The target was a DUF4178 domain-containing protein from Vibrio: MKIISPIITSNTRKTEFLILKELKLRTYSGWEKAFLVCDTDCKRVECYLASDFNTEFSFKKDSTIVVQEHCLSIKHEDCQKWFHTKSNGMYSFITELWIFIEGGFLSGVLYRSVEDDESYVRDSGDFTASFTKK

The starting binder was a nanobody, numbered here sequentially along its chain: QVQLQESGGGLVQPGGSLRLSCAASGTTVSSSYMGWYRQAPGKERELVASILNESFIYYAESVEGRFTISRDNVKNTLYLQMNSLKPEDTAMYYCRDFFSYSWGQGTQVTVSS

The predicted pose of the binder on its target:
């Protein structure tokens, strides 16, 4: 289903994005609230701390776009499974993405708990150190 | 399961005011990305307003300055205060939760002299 969605613009890069989801991002401080965005073609996915979001983005006045309603809507049965080494919890790998932190981008992973369907992001190195592929 | 129920529509004269409510269950309104859409007969559904947080709010140009989106965490309810209503605001109004892709059933607003 296609819907009309508002466009946000990166204040520094002037590129256009859609807000997709709230989730938790792993940082040095633990888990922090974050927002997931994608470009209007859904080719570049980025994650931003909620505390940085209003500084990094603005709504594009008078501008909306028709999008597919379920961008990045992926079911658990269609995902590669990973187990968290410490807890043995099972998670679905959703996609790689870019994490904006401390003024720059680093590589990260979006994954989702099979048990409670909650979504998380952490840097790629931390993910491969903390999870075992099945 | 997210459920959204709109209310507060009705018949009003031009220049009047209405306050729409969207009561939610299965989601927390104050921590979700929420919005209002409207659809006039024979037209496409259009975005009216959306709220991510109190400092990140979108309004369509046609309603900016007249409509105010807000939410009440205690009642878990999204609001649309509509002032200075015009005949062209006549439509079915829908509440949406963007993060769960959920829609309400709609409430009718009719502005006529």
């Amino acid at each position: 289903m296609k819907i009309i969605s508002p466009i946000i613009t990166s204040n520094t890069r002037k590129t256009e994005f859609l807000i997709l989801k709230e989730l938790k991002l792993r940082t040095y401080s633990g888990w922090e609230k974050a927002f997931l965005v994608c470009d209007t073609d859904c080719k570049r996915v980025e994650c931003y701390l909620a505390s940085d979001f209003n500084t990094e983005f603005s709504f594009k006045k008078d501008s909306t776009i028709v999008v597919q309603e379920h961008c990045l809507s992926i079911k658990h049965e269609d995902c590669q499974k990973w187990f968290h080494t410490k807890s043995n919890g099972m998670y679905s790998f959703i996609t790689e993405l870019w994490i904006f932190i401390e003024g720059g981008f680093l590589s990260g992973v979006l994954y989702r708990s099979v048990e409670d369907d909650e979504s998380y992001v952490r840097d790629s190195g931390d993910f491969t150190a903390s999870f075992t592929k099945k | 399961q997210v459920q959204l129920q709109e209310s507060g529509g009705g018949l009003v004269q031009p220049g009047g005011s209405l306050r729409l409510s969207c009561a939610a269950s299965g989601t927390t309104v104050s921590s979700s990305y929420m919005g209002w859409y409207r659809q006039a007969p024979g037209k496409e559904r259009e975005l009216v307003a959306s709220i991510l947080n109190e400092s990140f709010i979108y309004y369509a140009e046609s309603v900016e300055g007249r409509f105010t989106i807000s939410r009440d965490n205690v009642k878990n309810t999204l609001y649309l205060q509509m002032n200075s209503l015009k005949p062209e605001d006549t439509a079915m109004y829908y509440c949406r939760d963007f993060f769960s892709y959920s829609w309400g059933q709609g409430t009718q607003v009719t502005v006529s002299s």

None of these binders was made or assayed, and all structures and binding effects are predictions.

## Mutant 1

Following F56R+I57T+Y58R+Y101W, the complex showed severely impaired predicted binding, and the starting nanobody remained the reference. In its CDR2, F56 lay against the target's I8, F53, N54 and F57 to F59, while Y58 touched target F59 and I57 grazed it. Y101, in CDR3, met target E69 and H70. The mutant could not be placed reliably. Arginines plausibly suited the largely nonpolar patch poorly, but no replacement was isolated.

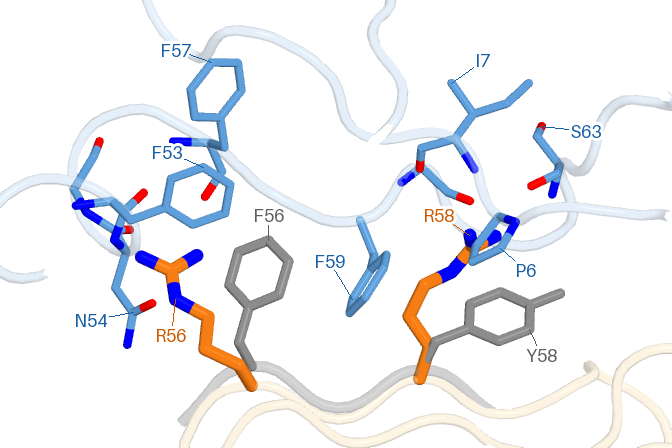
F56R and Y58R laid onto the reference pose near target F53, N54, F57 and F59, with old side chains gray, new ones orange and target residues blue. These views use one predicted model apiece and draw its polar contacts as dashes; the text follows the consensus of the predictions, so the two can differ.

## Mutant 2

The F99E variant was predicted to be highly detrimental to binding. The CDR3 ring had covered the target's I19 to E22 and F35, and with glutamate no dependable pose emerged. A carboxylate probably paid heavily for shedding water among nonpolar groups, and target E22 may have repelled it.

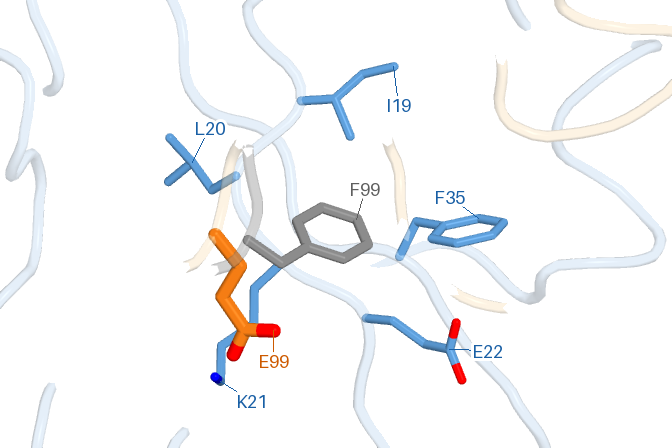
F99E laid onto the reference pose beside target I19 to E22 and F35.

## Mutant 3

L52R+Y58S left the nanobody a much weaker predicted binder, with no trustworthy pose. Both CDR2 residues had rested on target phenylalanines, L52 on F35 and F53, and Y58 on F59. Placing a charge at one site and removing a ring from the other could each have spoiled this hydrophobic contact.

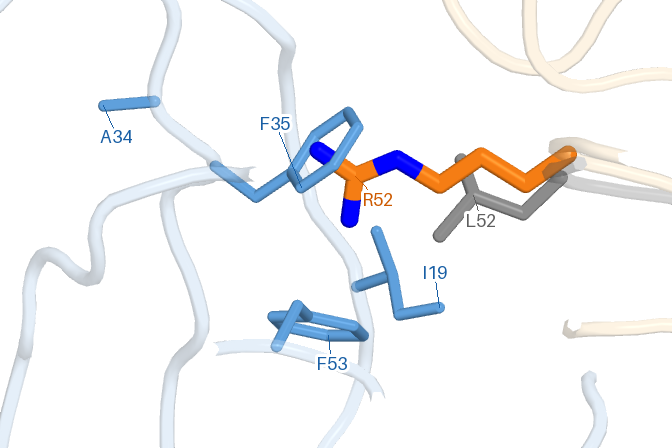
L52R laid onto the reference pose near target I19, F35 and F53.

## Mutant 4

Predicted affinity after S31D+N53K stood far below that of the reference. S31, in CDR1, had brushed the target's E22, and N53, in CDR2, had hydrogen-bonded to target N54. The mutant's placement was uncertain. Aspartate may have been repelled by E22, or lysine may have been too long to preserve the hydrogen bond.

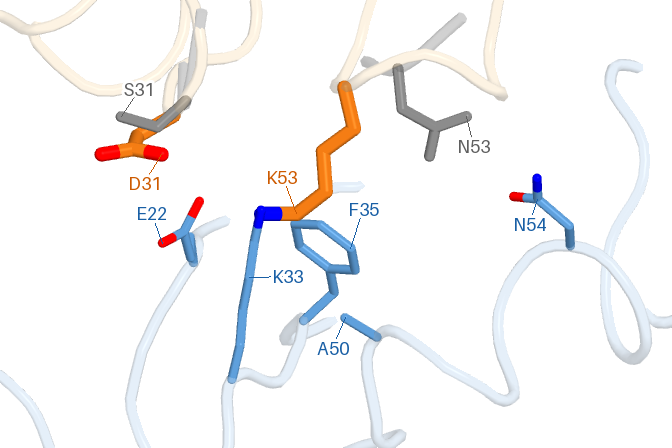
S31D and N53K laid onto the reference pose near target E22, K33 and N54.

## Mutant 5

When introduced into the binder, S31R+N53S+I57W+Y101S impaired predicted binding. Large side chains replaced two that hardly reached the target, while serines replaced the partner of target N54 and the ring beside target E69 and H70. Without a reliable pose, the loss could not be traced to any one change.

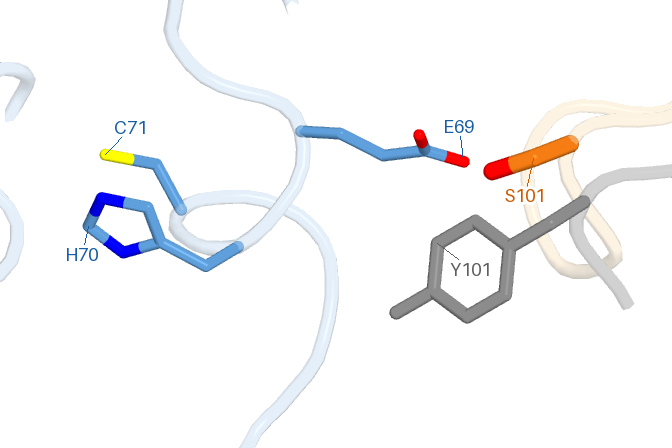
Y101S beside target E69, H70 and C71.

## Mutant 6

With F99W+Y101H engineered into CDR3, the target was predicted to find the nanobody a tighter partner, and this mutant became the reference. W99 covered the same target residues as the phenylalanine had. H101 stayed against target E69 and H70 and added hydrogen bonds to both, while binder R96 gained contact with target I3. The imidazole's bonds offered a plausible explanation, although the larger indole may also have contributed.

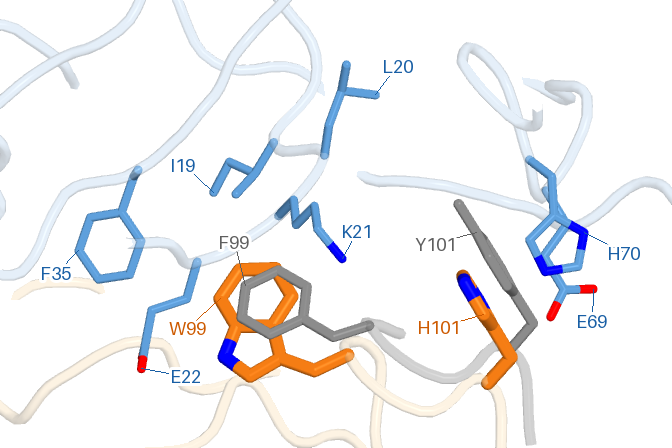
F99W and Y101H with target I19 to E22, F35, E69 and H70.

## Mutant 7

Following S31H+F56W, the complex showed sharply impaired computed binding and no dependable pose. S31 had only skimmed the target's E22 and K33, whereas F56 had been set among target I8, F53, F59 and their neighbours. An indole was possibly too large there, although the histidine could not be excluded as a cause.

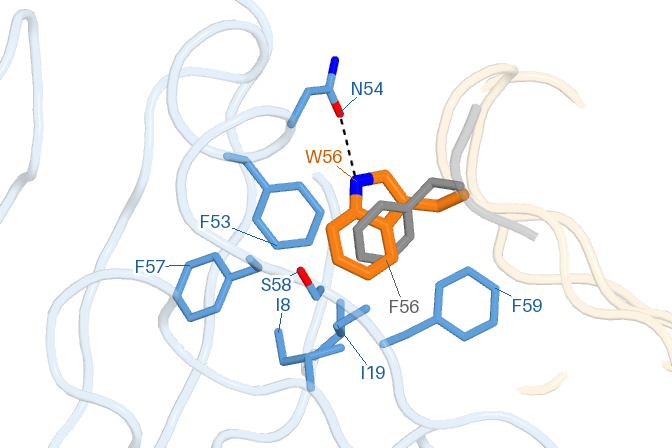
F56W among target I8, F53, N54 and F59.

## Mutant 8

For the Y33T+F56Y variant, the predicted verdict was strongly detrimental, and the binder's position was unresolved. Threonine removed the CDR1 ring that had leaned on the target's I19, and tyrosine brought a hydroxyl into the mostly nonpolar site around binder residue 56. Either might have been responsible.

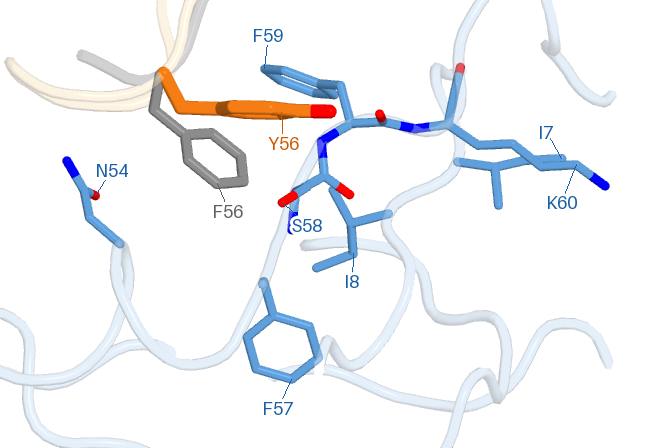
F56Y laid onto the reference pose near target I8, N54 and F59.

## Mutant 9

N53S+H101Y made the nanobody a weaker binder in the prediction. The shorter S53 lost the hydrogen bond to the target's N54 and only grazed it. The restored Y101 touched target I3 and E69 but lacked the histidine's bonds to E69 and H70. Lost polar contacts in both loops probably accounted for the decline.

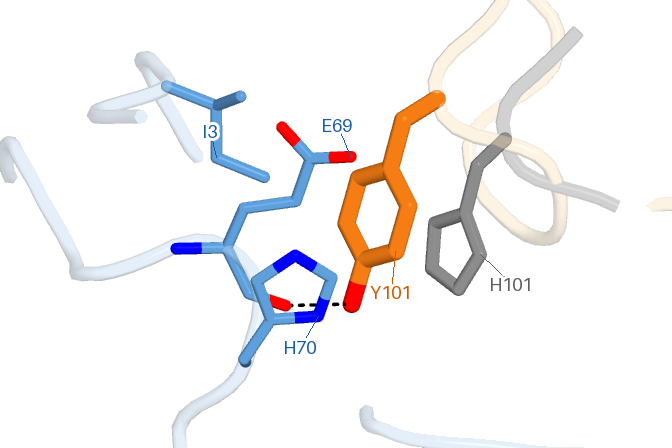
H101Y beside target I3, E69 and H70.

## Mutant 10

Modelled affinity after S55Y+H101Y fell below that of the reference. S55, in CDR2, had lightly touched the target's N54, and the tyrosine found no lasting partner. Y101 again lacked the histidine's hydrogen bonds, and binder E61 lost contact with target D62. This second decline with H101Y suggested that histidine suited the site better, though neither mutant isolated it.

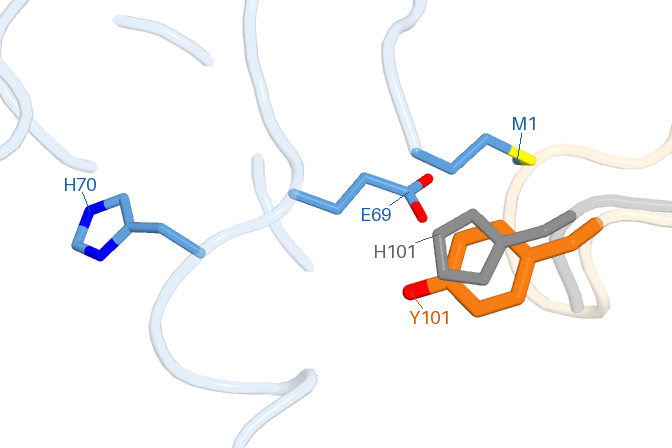
H101Y near target M1, E69 and H70.

## Mutant 11

Introduced together, F56L+Y59F+W99F+H101L improved predicted binding, and all were carried into a new reference. In CDR2, L56 kept the phenylalanine's target contacts except F57, S55 settled against target N54, and binder residue 59 made no persistent contact before or after. The restored F99 covered the same surface as tryptophan. L101 gave up the histidine's hydrogen bonds and lay against target L72 and S73, so those bonds were not indispensable. The leucines may have fitted better, but neither could be credited alone.

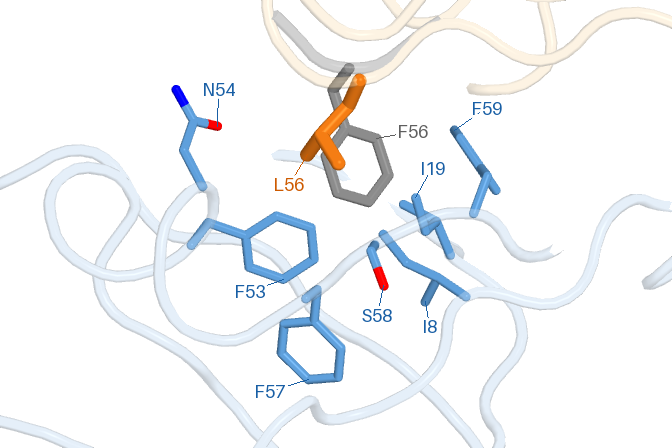
F56L among target I8, F53, N54 and F59.

## Mutant 12

With L56Y in the binder, the target was expected to find it a far looser partner. Leucine had nestled against target I8, F53, N54, S58 and F59, whereas the tyrosine mutant had no convincing pose. Since phenylalanine had been accommodated earlier, the hydroxyl's added length or polarity was the likely problem. This fitted the earlier losses in mutants carrying arginine, tryptophan or tyrosine here.

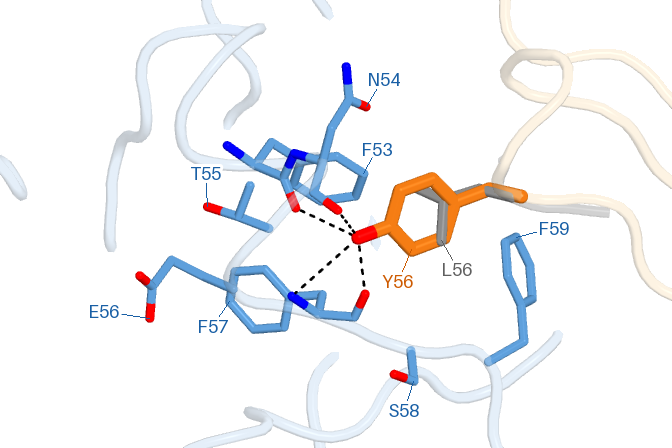
L56Y beside target F53 to F59.

## Mutant 13

Following Y58V, predicted binding was greatly impaired. The tyrosine had reached the target's F59 and T64, but valine touched only F59. Binder L56 lost target I8 and L101 traded target L72 for E69, while binder E61 gained a backbone hydrogen bond to target D62. The broad ring probably braced the interface in a way that a short, branched side chain could not.

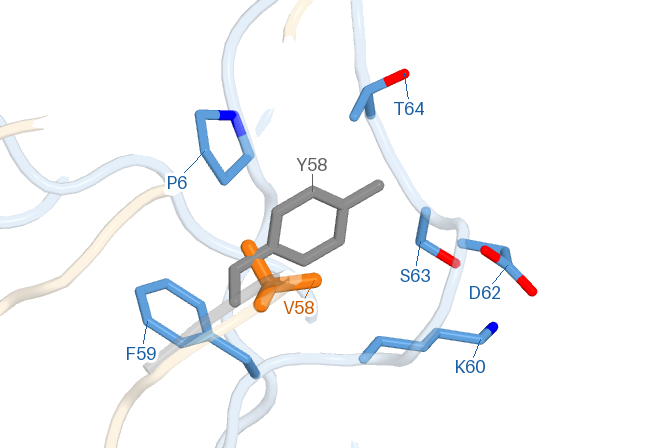
Y58V near target P6, F59 and T64.

## Mutant 14

The S55D variant was judged detrimental in the prediction. Aspartate kept the serine's contact with the target's N54 and added a hydrogen bond to it, while binder L56 lost target I8. The contacts did not clearly explain the result, though the cost of desolvating a charge may have outweighed the new bond.

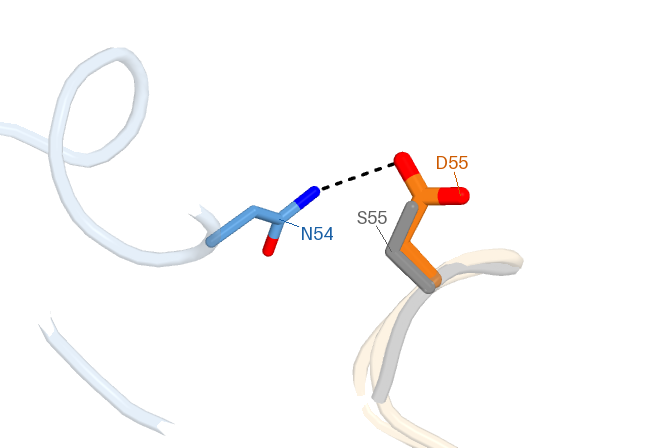
S55D beside target N54.

## Mutant 15

L52E left the nanobody a far weaker predicted binder that could not be positioned with confidence. Leucine had offered a hydrocarbon surface to the target's F35 and F53, rings that could do little to compensate a buried carboxylate. Together with the earlier mutant containing L52R, this suggested that neither charge suited the site.

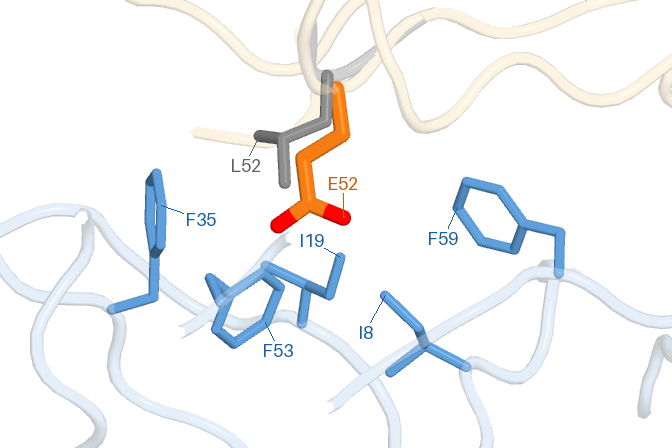
L52E laid onto the reference pose near target I19, F35 and F53.

## Mutant 16

Computed affinity after N53S+I57V stood below that of the reference. This time S53 kept the hydrogen bond to the target's N54, and V57 grazed target F59 as isoleucine had. Elsewhere, binder S55, L56 and L101 lost target N54, I8 and L72, respectively, and binder E64 approached the like-charged target D62. These changes may have outweighed new contacts from binder S31 to target K33 and binder Y37 to target I4.

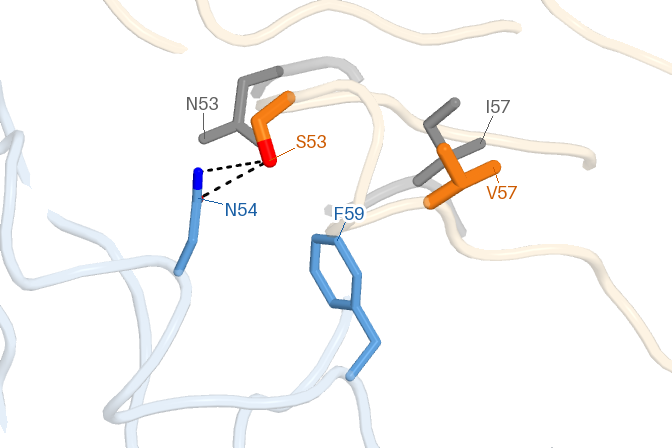
N53S and I57V with target N54 and F59.

## Mutant 17

When introduced into CDR1, Y33S improved predicted binding, and the replacement was kept. Tyrosine had rested on the target's I19 and F59. In a shifted pose, serine instead hydrogen-bonded to target E22 and K33 and touched F35. In the binder's framework, E44 met target I4, and R45 touched target M1 and formed a backbone hydrogen bond with I4. Binder Y37 lost its bond to I4, while S55 and L56 lost target N54 and I8. Removing the ring apparently let the nanobody settle into a more favorable position.

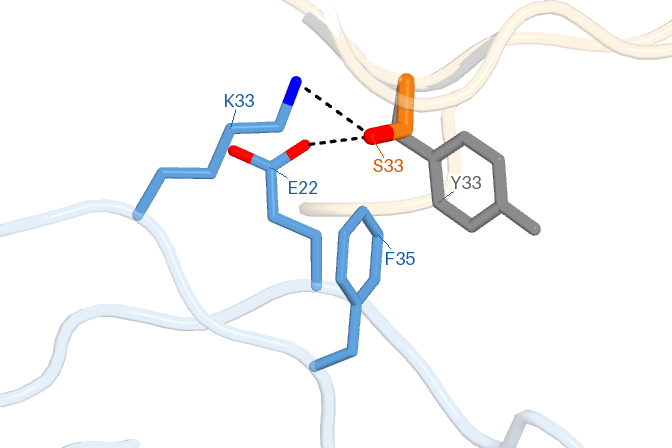
Y33S beside target E22, K33 and F35, with the old binder laid onto the new pose.

## What the predictions favored

The best design carried Y33S+F56L+Y59F+Y101L and had a confidently modelled interface, with predicted binding far better than at the start: QVQLQESGGGLVQPGGSLRLSCAASGTTVSSSSMGWYRQAPGKERELVASILNESLIYFAESVEGRFTISRDNVKNTLYLQMNSLKPEDTAMYYCRDFFSLSWGQGTQVTVSS

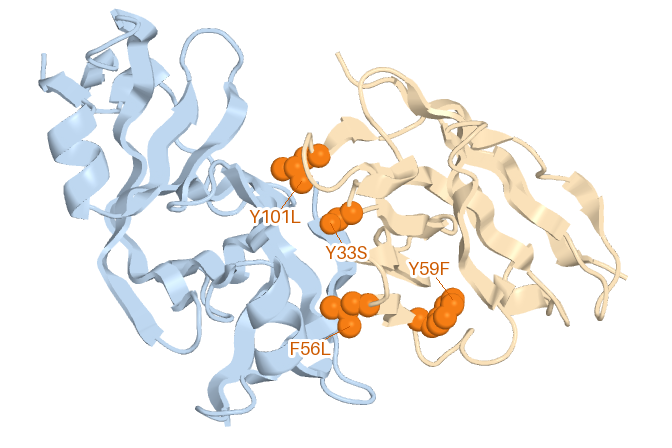
The whole final complex, with the target pale blue, the binder pale orange and side chains that differ from the start as orange spheres.

The predictions favored a hydrophobic CDR2 face over the target's phenylalanines: L52 on F35, L56 on F53 and F59, and the ring of Y58 on P6 and F59. Beside it they favored a small polar residue at binder position 33, bonding to target E22 and K33. Binder N53 bonded to target N54 and the backbone of A50, and every mutant that replaced it fared worse, though always alongside other changes.

In CDR3, the favored designs kept an aromatic residue at 99, which finally lay along target E22 to K24 and E118. Position 101 was more adaptable, with histidine and leucine each appearing in an improved design, and L101 ended against target K21. Binder R96 formed a salt bridge with target E69, to which framework W103 also hydrogen-bonded. Backbone hydrogen bonds joined binder R45 and L47 to target I4, and binder F98 to target E22, although these positions were never varied.

The clearest replacements to avoid, according to the predictions, were glutamate at binder position 52 or 99, tyrosine at 56, valine at 58 and, less severely, aspartate at 55.